# Antibody Fv Mutants Against a DUF2283 Domain-Containing Protein

The target is a bacterial DUF2283 domain-containing protein.

Target sequence: MKLNYYKDTDSLYIDLSSKPSADTREISEGIALDYDADGNIAGIDIDNASRKIDLREIILSKIPAEFETLTA

Starting antibody, the first template: VH: QVQLKESGPGLVAPSQSLSITCTVSGFSLTIKRINWVRQPPGKGLEWLGMITSAGKTAYNSALKSRLSISKDNSKSQVFLKMNSLHTDDTARYYCARTEGIFLAYWGQGTTLTVSS VL: DIQMTQSPASLSASVGETVTITCRASGNIIDNLAWYQQKQGKSPQLLVYYASNLADGVPSRFSGSGSGTQYSLKINSLQPEDFGSYYCQHTYSAHQTFGGGTKLEIK

This is the structural model for those sequences.
Amino acid sequence: MKLNYYKDTDSLYIDLSSKPSADTREISEGIALDYDADGNIAGIDIDNASRKIDLREIILSKIPAEFETLTA
Amino acid sequence: QVQLKESGPGLVAPSQSLSITCTVSGFSLTIKRINWVRQPPGKGLEWLGMITSAGKTAYNSALKSRLSISKDNSKSQVFLKMNSLHTDDTARYYCARTEGIFLAYWGQGTTLTVSS
Amino acid sequence: DIQMTQSPASLSASVGETVTITCRASGNIIDNLAWYQQKQGKSPQLLVYYASNLADGVPSRFSGSGSGTQYSLKINSLQPEDFGSYYCQHTYSAHQTFGGGTKLEIK
């Protein structure tokens, strides 16, 4: 899972799959889901992200993923 | 089928303004981001800026004072405007759509010549 | 802004050879890197995204690698249709800089 936040546009892309996107659906204004060819979610595109979600804190609990921490 | 097509004036005098239109089909501008990229003759690619589905913009910092990107979702059109043209602005201008955060779909480009 | 230094600027090679093009970022871009191919007189085409994933329809003789600040595009068994220009681009921040390009010519 990769999160890419662009401050200048206040946009967030959440990449959920290594598979390419084949279809995109708007769920609500400024929120779109990308689907792969098998119909699985490949990504989430969120515009005006700081007004829709709280980006000041991310808490990961019991995630089986490898972690890499980068300091500001 | 996803398609993008640029149209513009072709030839413009120095100090005037440029307006290029990107017409898209096969997708809605409410769900995808559009980027502008230019290429001077015989030179490399230069990113100019982008517009999000919500209409937010970001610009190449070196050109920001002269650039404006806007869109009309109902007409499936994205507009690039550039003021105070110089001969150095002579280039092929592309619009491109992301897939995820990468430029997967490109228009054919339109050539702008800035000459007196 | 992150600067992208691409090398070599030009490269001559024969059909069947293996070539490598490199791109260095001025800061860690965490695999937020794409490679594009541009054939003479055509629009750029996405080859590689997230440093190592091939775009749809790209032949397996292309491969991307690297991490952090250093990335490479490798073309195994070069074909006549592979010559043209190649560009890297970072997507780490809003100003999404391209590398200077590599012109690949047939020897």

Every structure and every change in binding described here is computed, not measured. H: and L: mark the antibody's heavy and light chains, and numbering runs sequentially along each chain.

## H:E99T + H:G100V + L:S93T

We start with a triple mutant: H:E99T and H:G100V in CDR-H3, and L:S93T in CDR-L3. It is predicted to be deleterious, so the template stays. In the template, H:E99 hydrogen-bonds to the target's S21 and packs against it, with the like charge of D34 nearby. H:G100 only grazes Y13 and D34, and L:S93 only grazes Y6. The mutant's modelled placement is too uncertain to compare contacts. Threonine is shorter than glutamate, so a lost grip on S21 may contribute, but three substitutions came together.

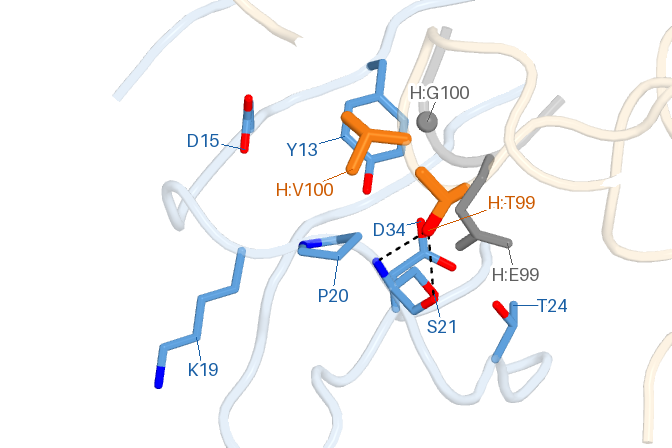
Close-up of H:E99T and H:G100V, with the old side chains in gray, the new ones in orange and target residues including S21, Y13 and D34 in blue. Dashes in these pictures mark polar contacts in a single prediction; the description keeps to bonds found in a majority of the models.

## H:T52H

Next comes a single substitution in CDR-H2, H:T52H. It is computed to be strongly unfavorable, and we keep the template. H:T52 packs against the target's T9. With histidine, the model gives no dependable placement, so there are no new contacts to read. Histidine is much bulkier than threonine, and perhaps there is too little room for it beside T9.

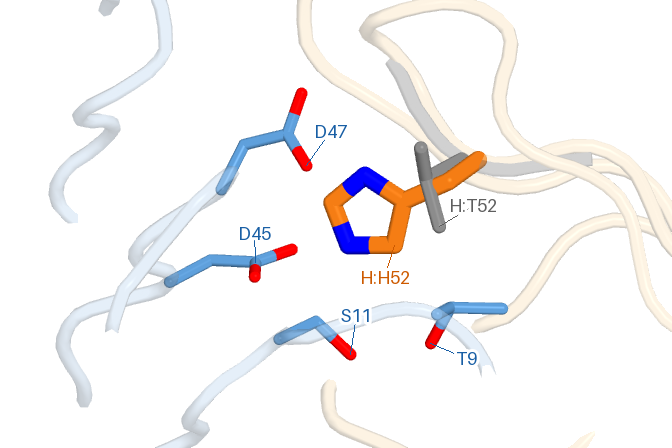
Close-up of H:T52H, with the target's T9, S11, D45 and D47.

## L:N53R

Now the light chain, with L:N53R in CDR-L2. This mutant comes out ahead in the prediction and becomes the template. The old asparagine merely brushes the target's S18. The arginine forms a salt bridge with D15, hydrogen-bonds to the backbone of S17 and packs on S18. There is a price: it sits near the like-charged K2, and neighboring L:Y50 loses its hydrogen bond to D15. The likely gain is the pairing of opposite charges at D15.

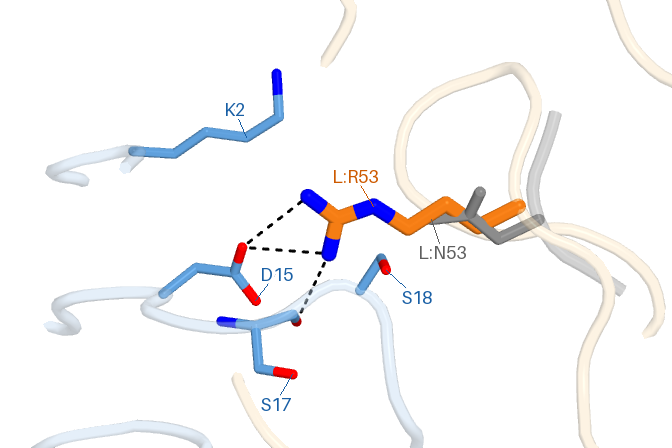
Close-up of L:N53R, with the target's K2, D15, S17 and S18.

## H:S53L

Back in CDR-H2, we try H:S53L. It is predicted to be beneficial, and the template now carries it along with L:R53. The serine hydrogen-bonds to the target's D47 through both its side chain and its backbone. Leucine keeps only the backbone bond, but packs on G30 and D45. Nearby, H:T30 gains a hydrogen bond to E26, and H:T52 gains one to D47. The larger nonpolar side chain probably repays the lost polar contact by covering more surface.

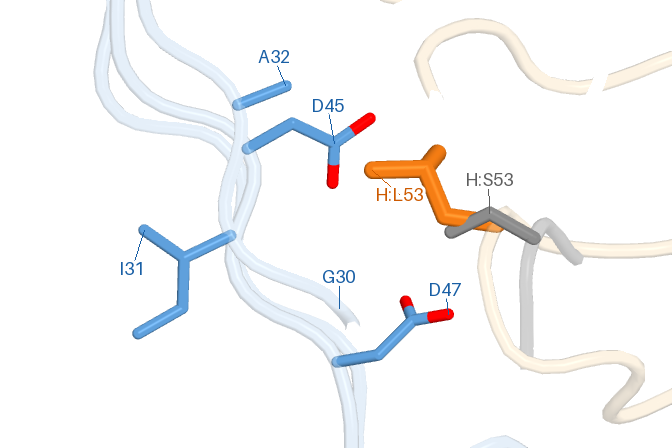
Close-up of H:S53L, with the target's G30, I31, A32, D45 and D47.

## H:L53G + H:K56R + L:S93D

This mutant strips the new leucine back to glycine, H:L53G, and adds H:K56R and L:S93D. The prediction is neutral, and the template is unchanged. Glycine barely meets the target's D47, and the packing on G30 and D45 is gone. The hydrogen bonds from H:T30 to E26 and from H:T52 to D47 also disappear, as does the packing of H:I31 on A32. H:R56 keeps the lysine's contacts with T9 and N48 and adds D10, while L:D93 still only grazes Y6. The contacts don't explain why so much loss costs so little.

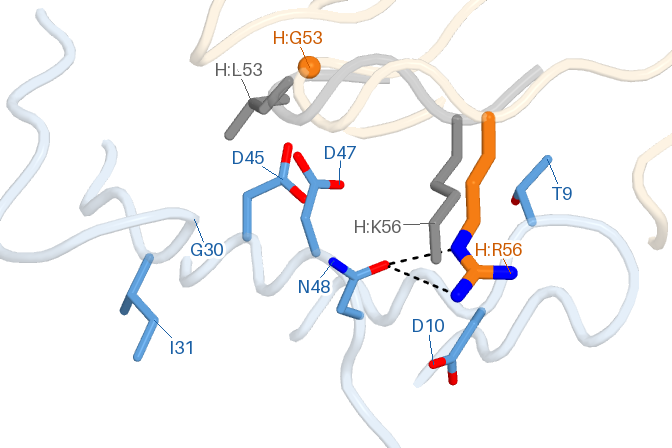
Close-up of H:K56R and H:L53G, with target residues including T9, D10, G30, D45, D47 and N48.

## H:T52R

We return to position 52 with H:T52R. It falls behind the template in the prediction, so threonine stays. On paper the arginine looks busy: salt bridges with the target's D45 and D47, a hydrogen bond to S11, and packing on T9, S11 and D47. Meanwhile, H:I101 in CDR-H3 loses its packing on N4 and Y6. The long side chain may disturb its surroundings more than its new charge pairs repay.

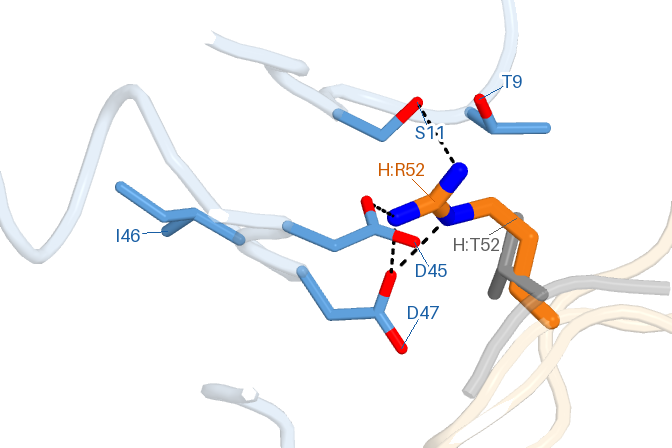
Close-up of H:T52R, with the target's T9, S11, D45, I46 and D47.

## H:K56R

Here H:K56R is tested alone. It is computed to be neutral, and lysine remains in the template. Both side chains pack on the target's T9 and hydrogen-bond to N48. Both are long and positively charged, which fits the lack of any clear difference.

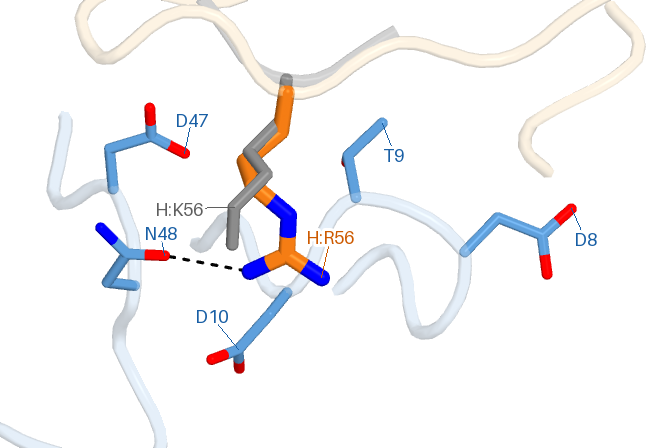
Close-up of H:K56R, with the target's D8, T9, D10, D47 and N48.

## H:K32R + L:R53T + L:A94P

Three loops change at once: H:K32R in CDR-H1, L:R53T in CDR-L2 and L:A94P in CDR-L3. The mutant is predicted to be strongly deleterious, and the template holds. H:R32 reproduces the lysine's contacts, a salt bridge with the target's D34 and a hydrogen bond and packing on T24. L:T53 has no steady contact, although L:Y50 regains its hydrogen bond to D15. L:P94 packs on Y6 as well as D8, and H:E99 loses S21. Threonine carries no charge to pair with D15, which may be part of the cost, but the trial can't separate the three.

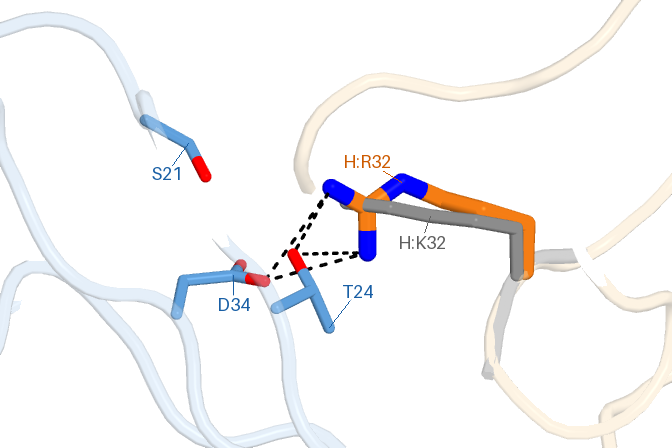
Close-up of H:K32R, with the target's S21, T24 and D34.

## L:S93T

Now L:S93T by itself. The prediction calls it neutral, so serine stays. Either residue only skims the target's Y6. The two are small and polar, and with so little contact at stake, little change is unsurprising.

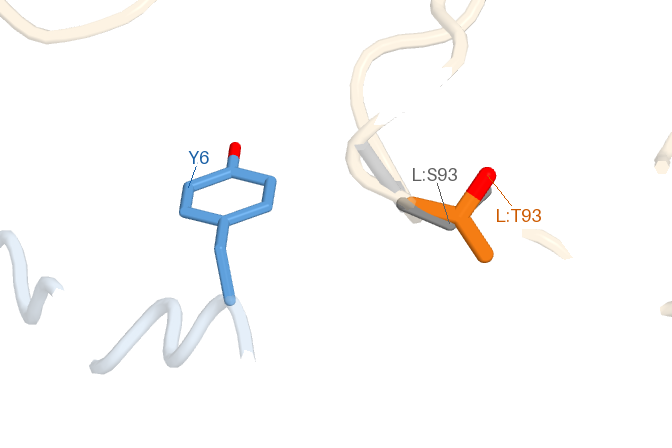
Close-up of L:S93T, with the target's Y6.

## H:L53R + H:I101E + L:A94Y

This mutant puts a charge at two heavy-chain positions, H:L53R and H:I101E, and a large aromatic at L:A94Y. It comes out behind in the prediction and is set aside. H:R53 forms salt bridges with the target's E26, D45 and D47 and hydrogen-bonds to the backbones of G30 and D45. Yet H:T30 loses its bond to E26, and H:T52 loses its bond to D47. H:E101 still packs on N4, Y6 and Y13 and adds hydrogen bonds to N4 and Y6. L:Y94 gives up D8 and just grazes Y6. A charged glutamate may be poorly suited to packing between tyrosines, though no single substitution can be blamed.

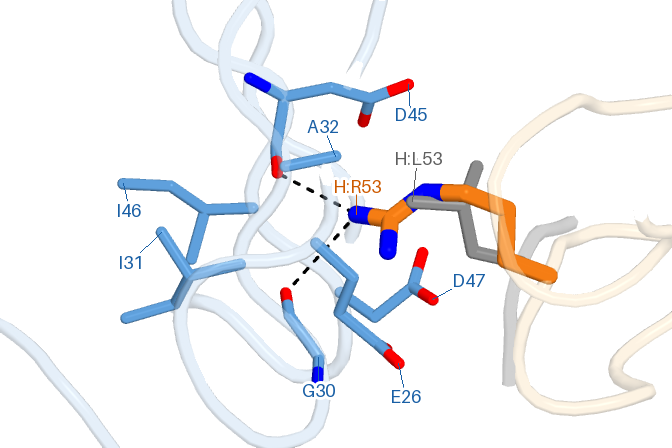
Close-up of H:L53R, with target residues including E26, G30, D45 and D47.

## H:A54E + H:E99Q + H:I101L + L:H95T

Four substitutions arrive together: H:A54E, H:E99Q, H:I101L and L:H95T. The mutant is computed to be favorable and becomes the template. H:A54 packs on the target's D47 and bonds to it through its backbone. H:E54 keeps both contacts, packs on E29 and G30, hydrogen-bonds to N48 and forms a salt bridge with K52, despite like charges at E29 and D47. H:Q99 keeps its hold on S21, and H:L101 keeps the packing on N4, Y6 and Y13. L:T95 only skims D8, where histidine had no steady contact. The new K52 charge pair, and the removal of a negative charge near D34, are plausible contributors, but the gain belongs to the group.

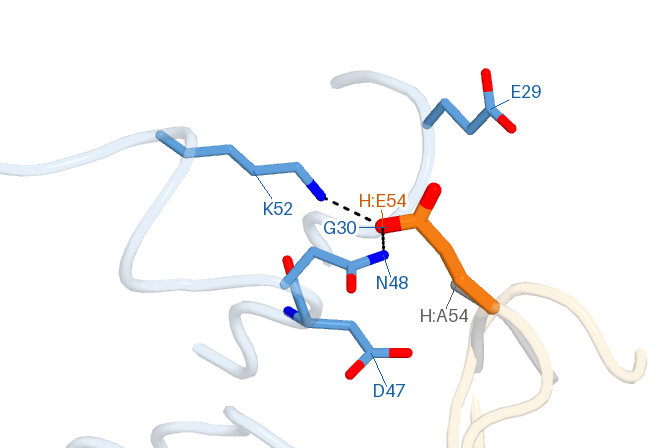
Close-up of H:A54E, with the target's E29, G30, D47, N48 and K52.

## H:K32R + H:L53R + L:R53K

Next, basic residues are placed at three positions: H:K32R, H:L53R and L:R53K. The mutant is predicted to be strongly deleterious, and the template stays put. H:R32 again matches the lysine's contacts. H:R53 gains salt bridges with the target's D45 and D47, while H:T30 and H:I31 lose their contacts with E26. L:K53 barely reaches S17 and S18, and its predecessor's salt bridge with D15 is gone. That lost charge pair may contribute, but the three effects remain tangled.

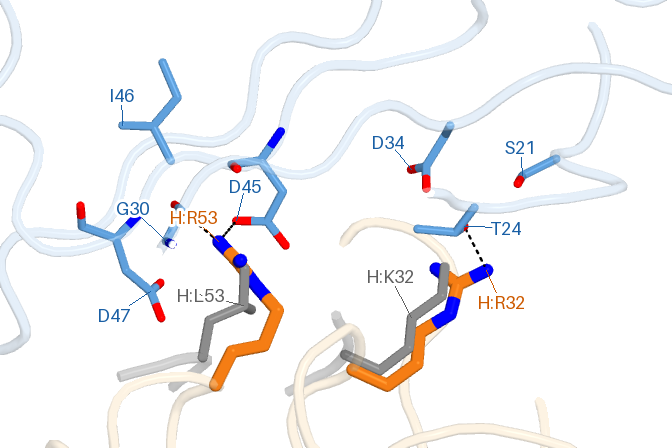
Close-up of H:L53R and H:K32R, with target residues including T24, D34, G30, D45 and D47.

## H:K56A

At position 56 we now cut the side chain short with H:K56A. The predicted effect is neutral, and the template keeps its lysine. Alanine still packs on the target's T9 but gives up the hydrogen bond to N48. That bond, it seems, adds little to the computed binding.

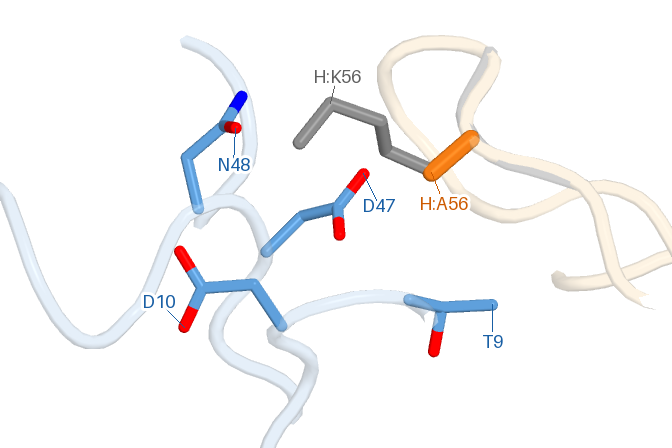
Close-up of H:K56A, with the target's T9, D10, D47 and N48.

## L:S93T, on the updated template

L:S93T returns, now on a changed background. Again it is predicted to be neutral, and serine remains. As before, both side chains touch the target's Y6 only lightly, so the small added bulk has little to act on.

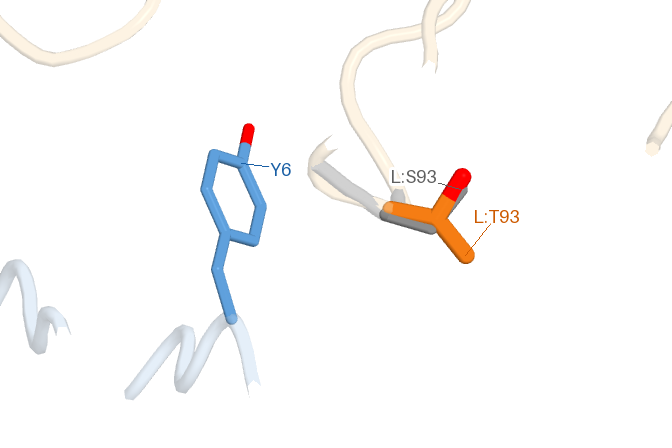
Close-up of L:S93T on the updated template, with the target's Y6.

## H:T30S + H:I31F + H:L53R + L:N32K

This mutant combines H:T30S, H:I31F, H:L53R and L:N32K. It lands far behind the template in the prediction and is dropped. What is at stake is clear: H:T30 bonds to the target's E26, H:I31 packs on T24, E26 and A32, H:L53 packs on G30, D45 and D47, and L:N32 bonds to N4. The mutant's modelled placement is too unreliable to show what replaces these. Phenylalanine's extra bulk at position 31 may be one problem, but nothing here isolates it.

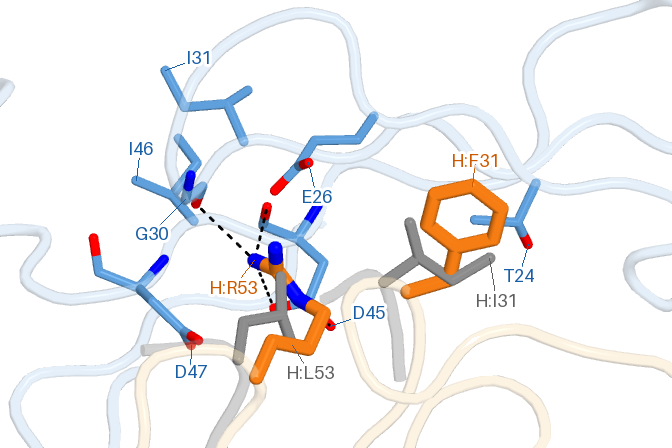
Close-up of H:L53R and H:I31F, with target residues including T24, E26, G30, D45 and D47.

## H:G100A + L:Y50L + L:A94T

Three modest-looking substitutions follow: H:G100A, L:Y50L and L:A94T. Together they are computed to be unfavorable, and the template is kept. H:A100 gains packing on the target's Y13. L:L50 still packs on K2 but loses D15, and L:T94 trades Y6 for D8. Elsewhere, H:R33 loses a hydrogen bond to S11, and H:M50 loses its packing on Y6. Leucine lacks tyrosine's ring and hydroxyl, which may weaken that corner, though the three were not tested apart.

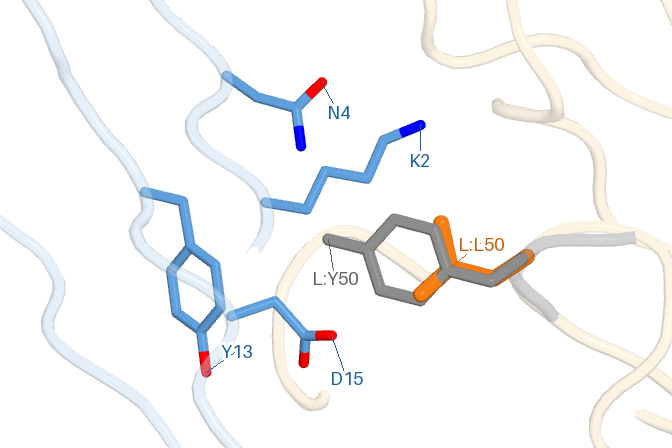
Close-up of L:Y50L, with the target's K2, N4, Y13 and D15.

## H:K56A + H:A104D + L:S93T

Two familiar substitutions, H:K56A and L:S93T, are joined by H:A104D in CDR-H3. The mutant comes out ahead in the prediction and becomes the template. H:A56 keeps only the packing on the target's T9, and L:T93 still skims Y6. H:D104 has no steady contact with the target, nor did the alanine. Elsewhere, H:Q99 gains a hydrogen bond to D34, and H:R33 loses one to S11. The first two substitutions are each neutral alone, so H:A104D may matter, but the contacts don't show how.

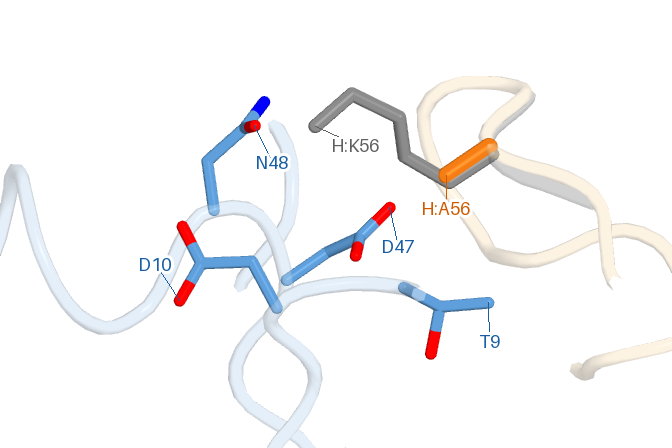
Close-up of H:K56A, with the target's T9, D10, D47 and N48.

## H:T30H

Finally, H:T30H in CDR-H1. The prediction is neutral, and threonine stays. Threonine hydrogen-bonds to the target's E26, whereas histidine packs on it. Both are polar side chains that stay in touch with E26, which may be why they score alike.

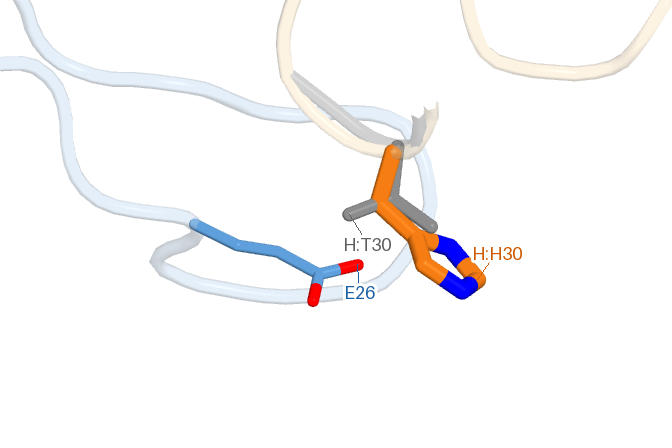
Close-up of H:T30H, with the target's E26.

## The final template

The best design is therefore the mutant that brought in H:K56A, H:A104D and L:S93T, on top of the substitutions carried forward earlier. It is predicted to be far better than the starting antibody.

Final antibody: VH: QVQLKESGPGLVAPSQSLSITCTVSGFSLTIKRINWVRQPPGKGLEWLGMITLEGATAYNSALKSRLSISKDNSKSQVFLKMNSLHTDDTARYYCARTQGLFLDYWGQGTTLTVSS VL: DIQMTQSPASLSASVGETVTITCRASGNIIDNLAWYQQKQGKSPQLLVYYASRLADGVPSRFSGSGSGTQYSLKINSLQPEDFGSYYCQHTYTATQTFGGGTKLEIK

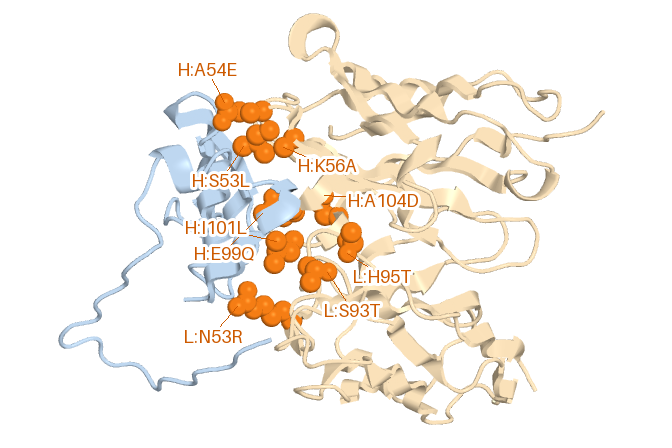
The whole final complex, with the target in pale blue, the binder in pale orange, and the side chains that differ from the start as orange spheres.

## What this target wants from a binder

The predictions favor a binder that answers this target's many acidic residues with well-placed positive charge. The clearest case is L:53, where arginine pairs with D15 and beats asparagine on its own. Threonine and lysine there lose that pair, and both appear only in mutants that fare badly alongside other changes. H:K32, facing D34, and H:R33, facing D45, fit the same pattern. Arginine at H:32 keeps the contacts but appears only in losing groups, and H:33 is never varied.

More positive charge is not always better. H:52 favors a small threonine against T9: histidine and arginine each fail alone, arginine despite its new salt bridges. At H:53, leucine improves on serine, while arginine appears only in losing groups. The neutral mutant with glycine there leaves some doubt about how much the leucine matters.

H:101 favors a nonpolar side chain, isoleucine or leucine, against N4, Y6 and Y13; glutamate is best avoided, though it was tested only in company. Glutamate at H:54, reaching K52, and glutamine at H:99, near S21 and D34, both arrive in a winning group, so their separate worth is unproven. Tyrosine at L:50 and a small alanine at L:94 look worth keeping, again on the evidence of mixed mutants.

Some positions are forgiving. H:56 accepts lysine, arginine or alanine, L:93 accepts serine or threonine, and H:30 accepts threonine or histidine, all with little predicted change. Those are places to adjust other properties, while the interface itself rests on well-matched charge, nonpolar packing near the tyrosines, and no excess bulk at H:52.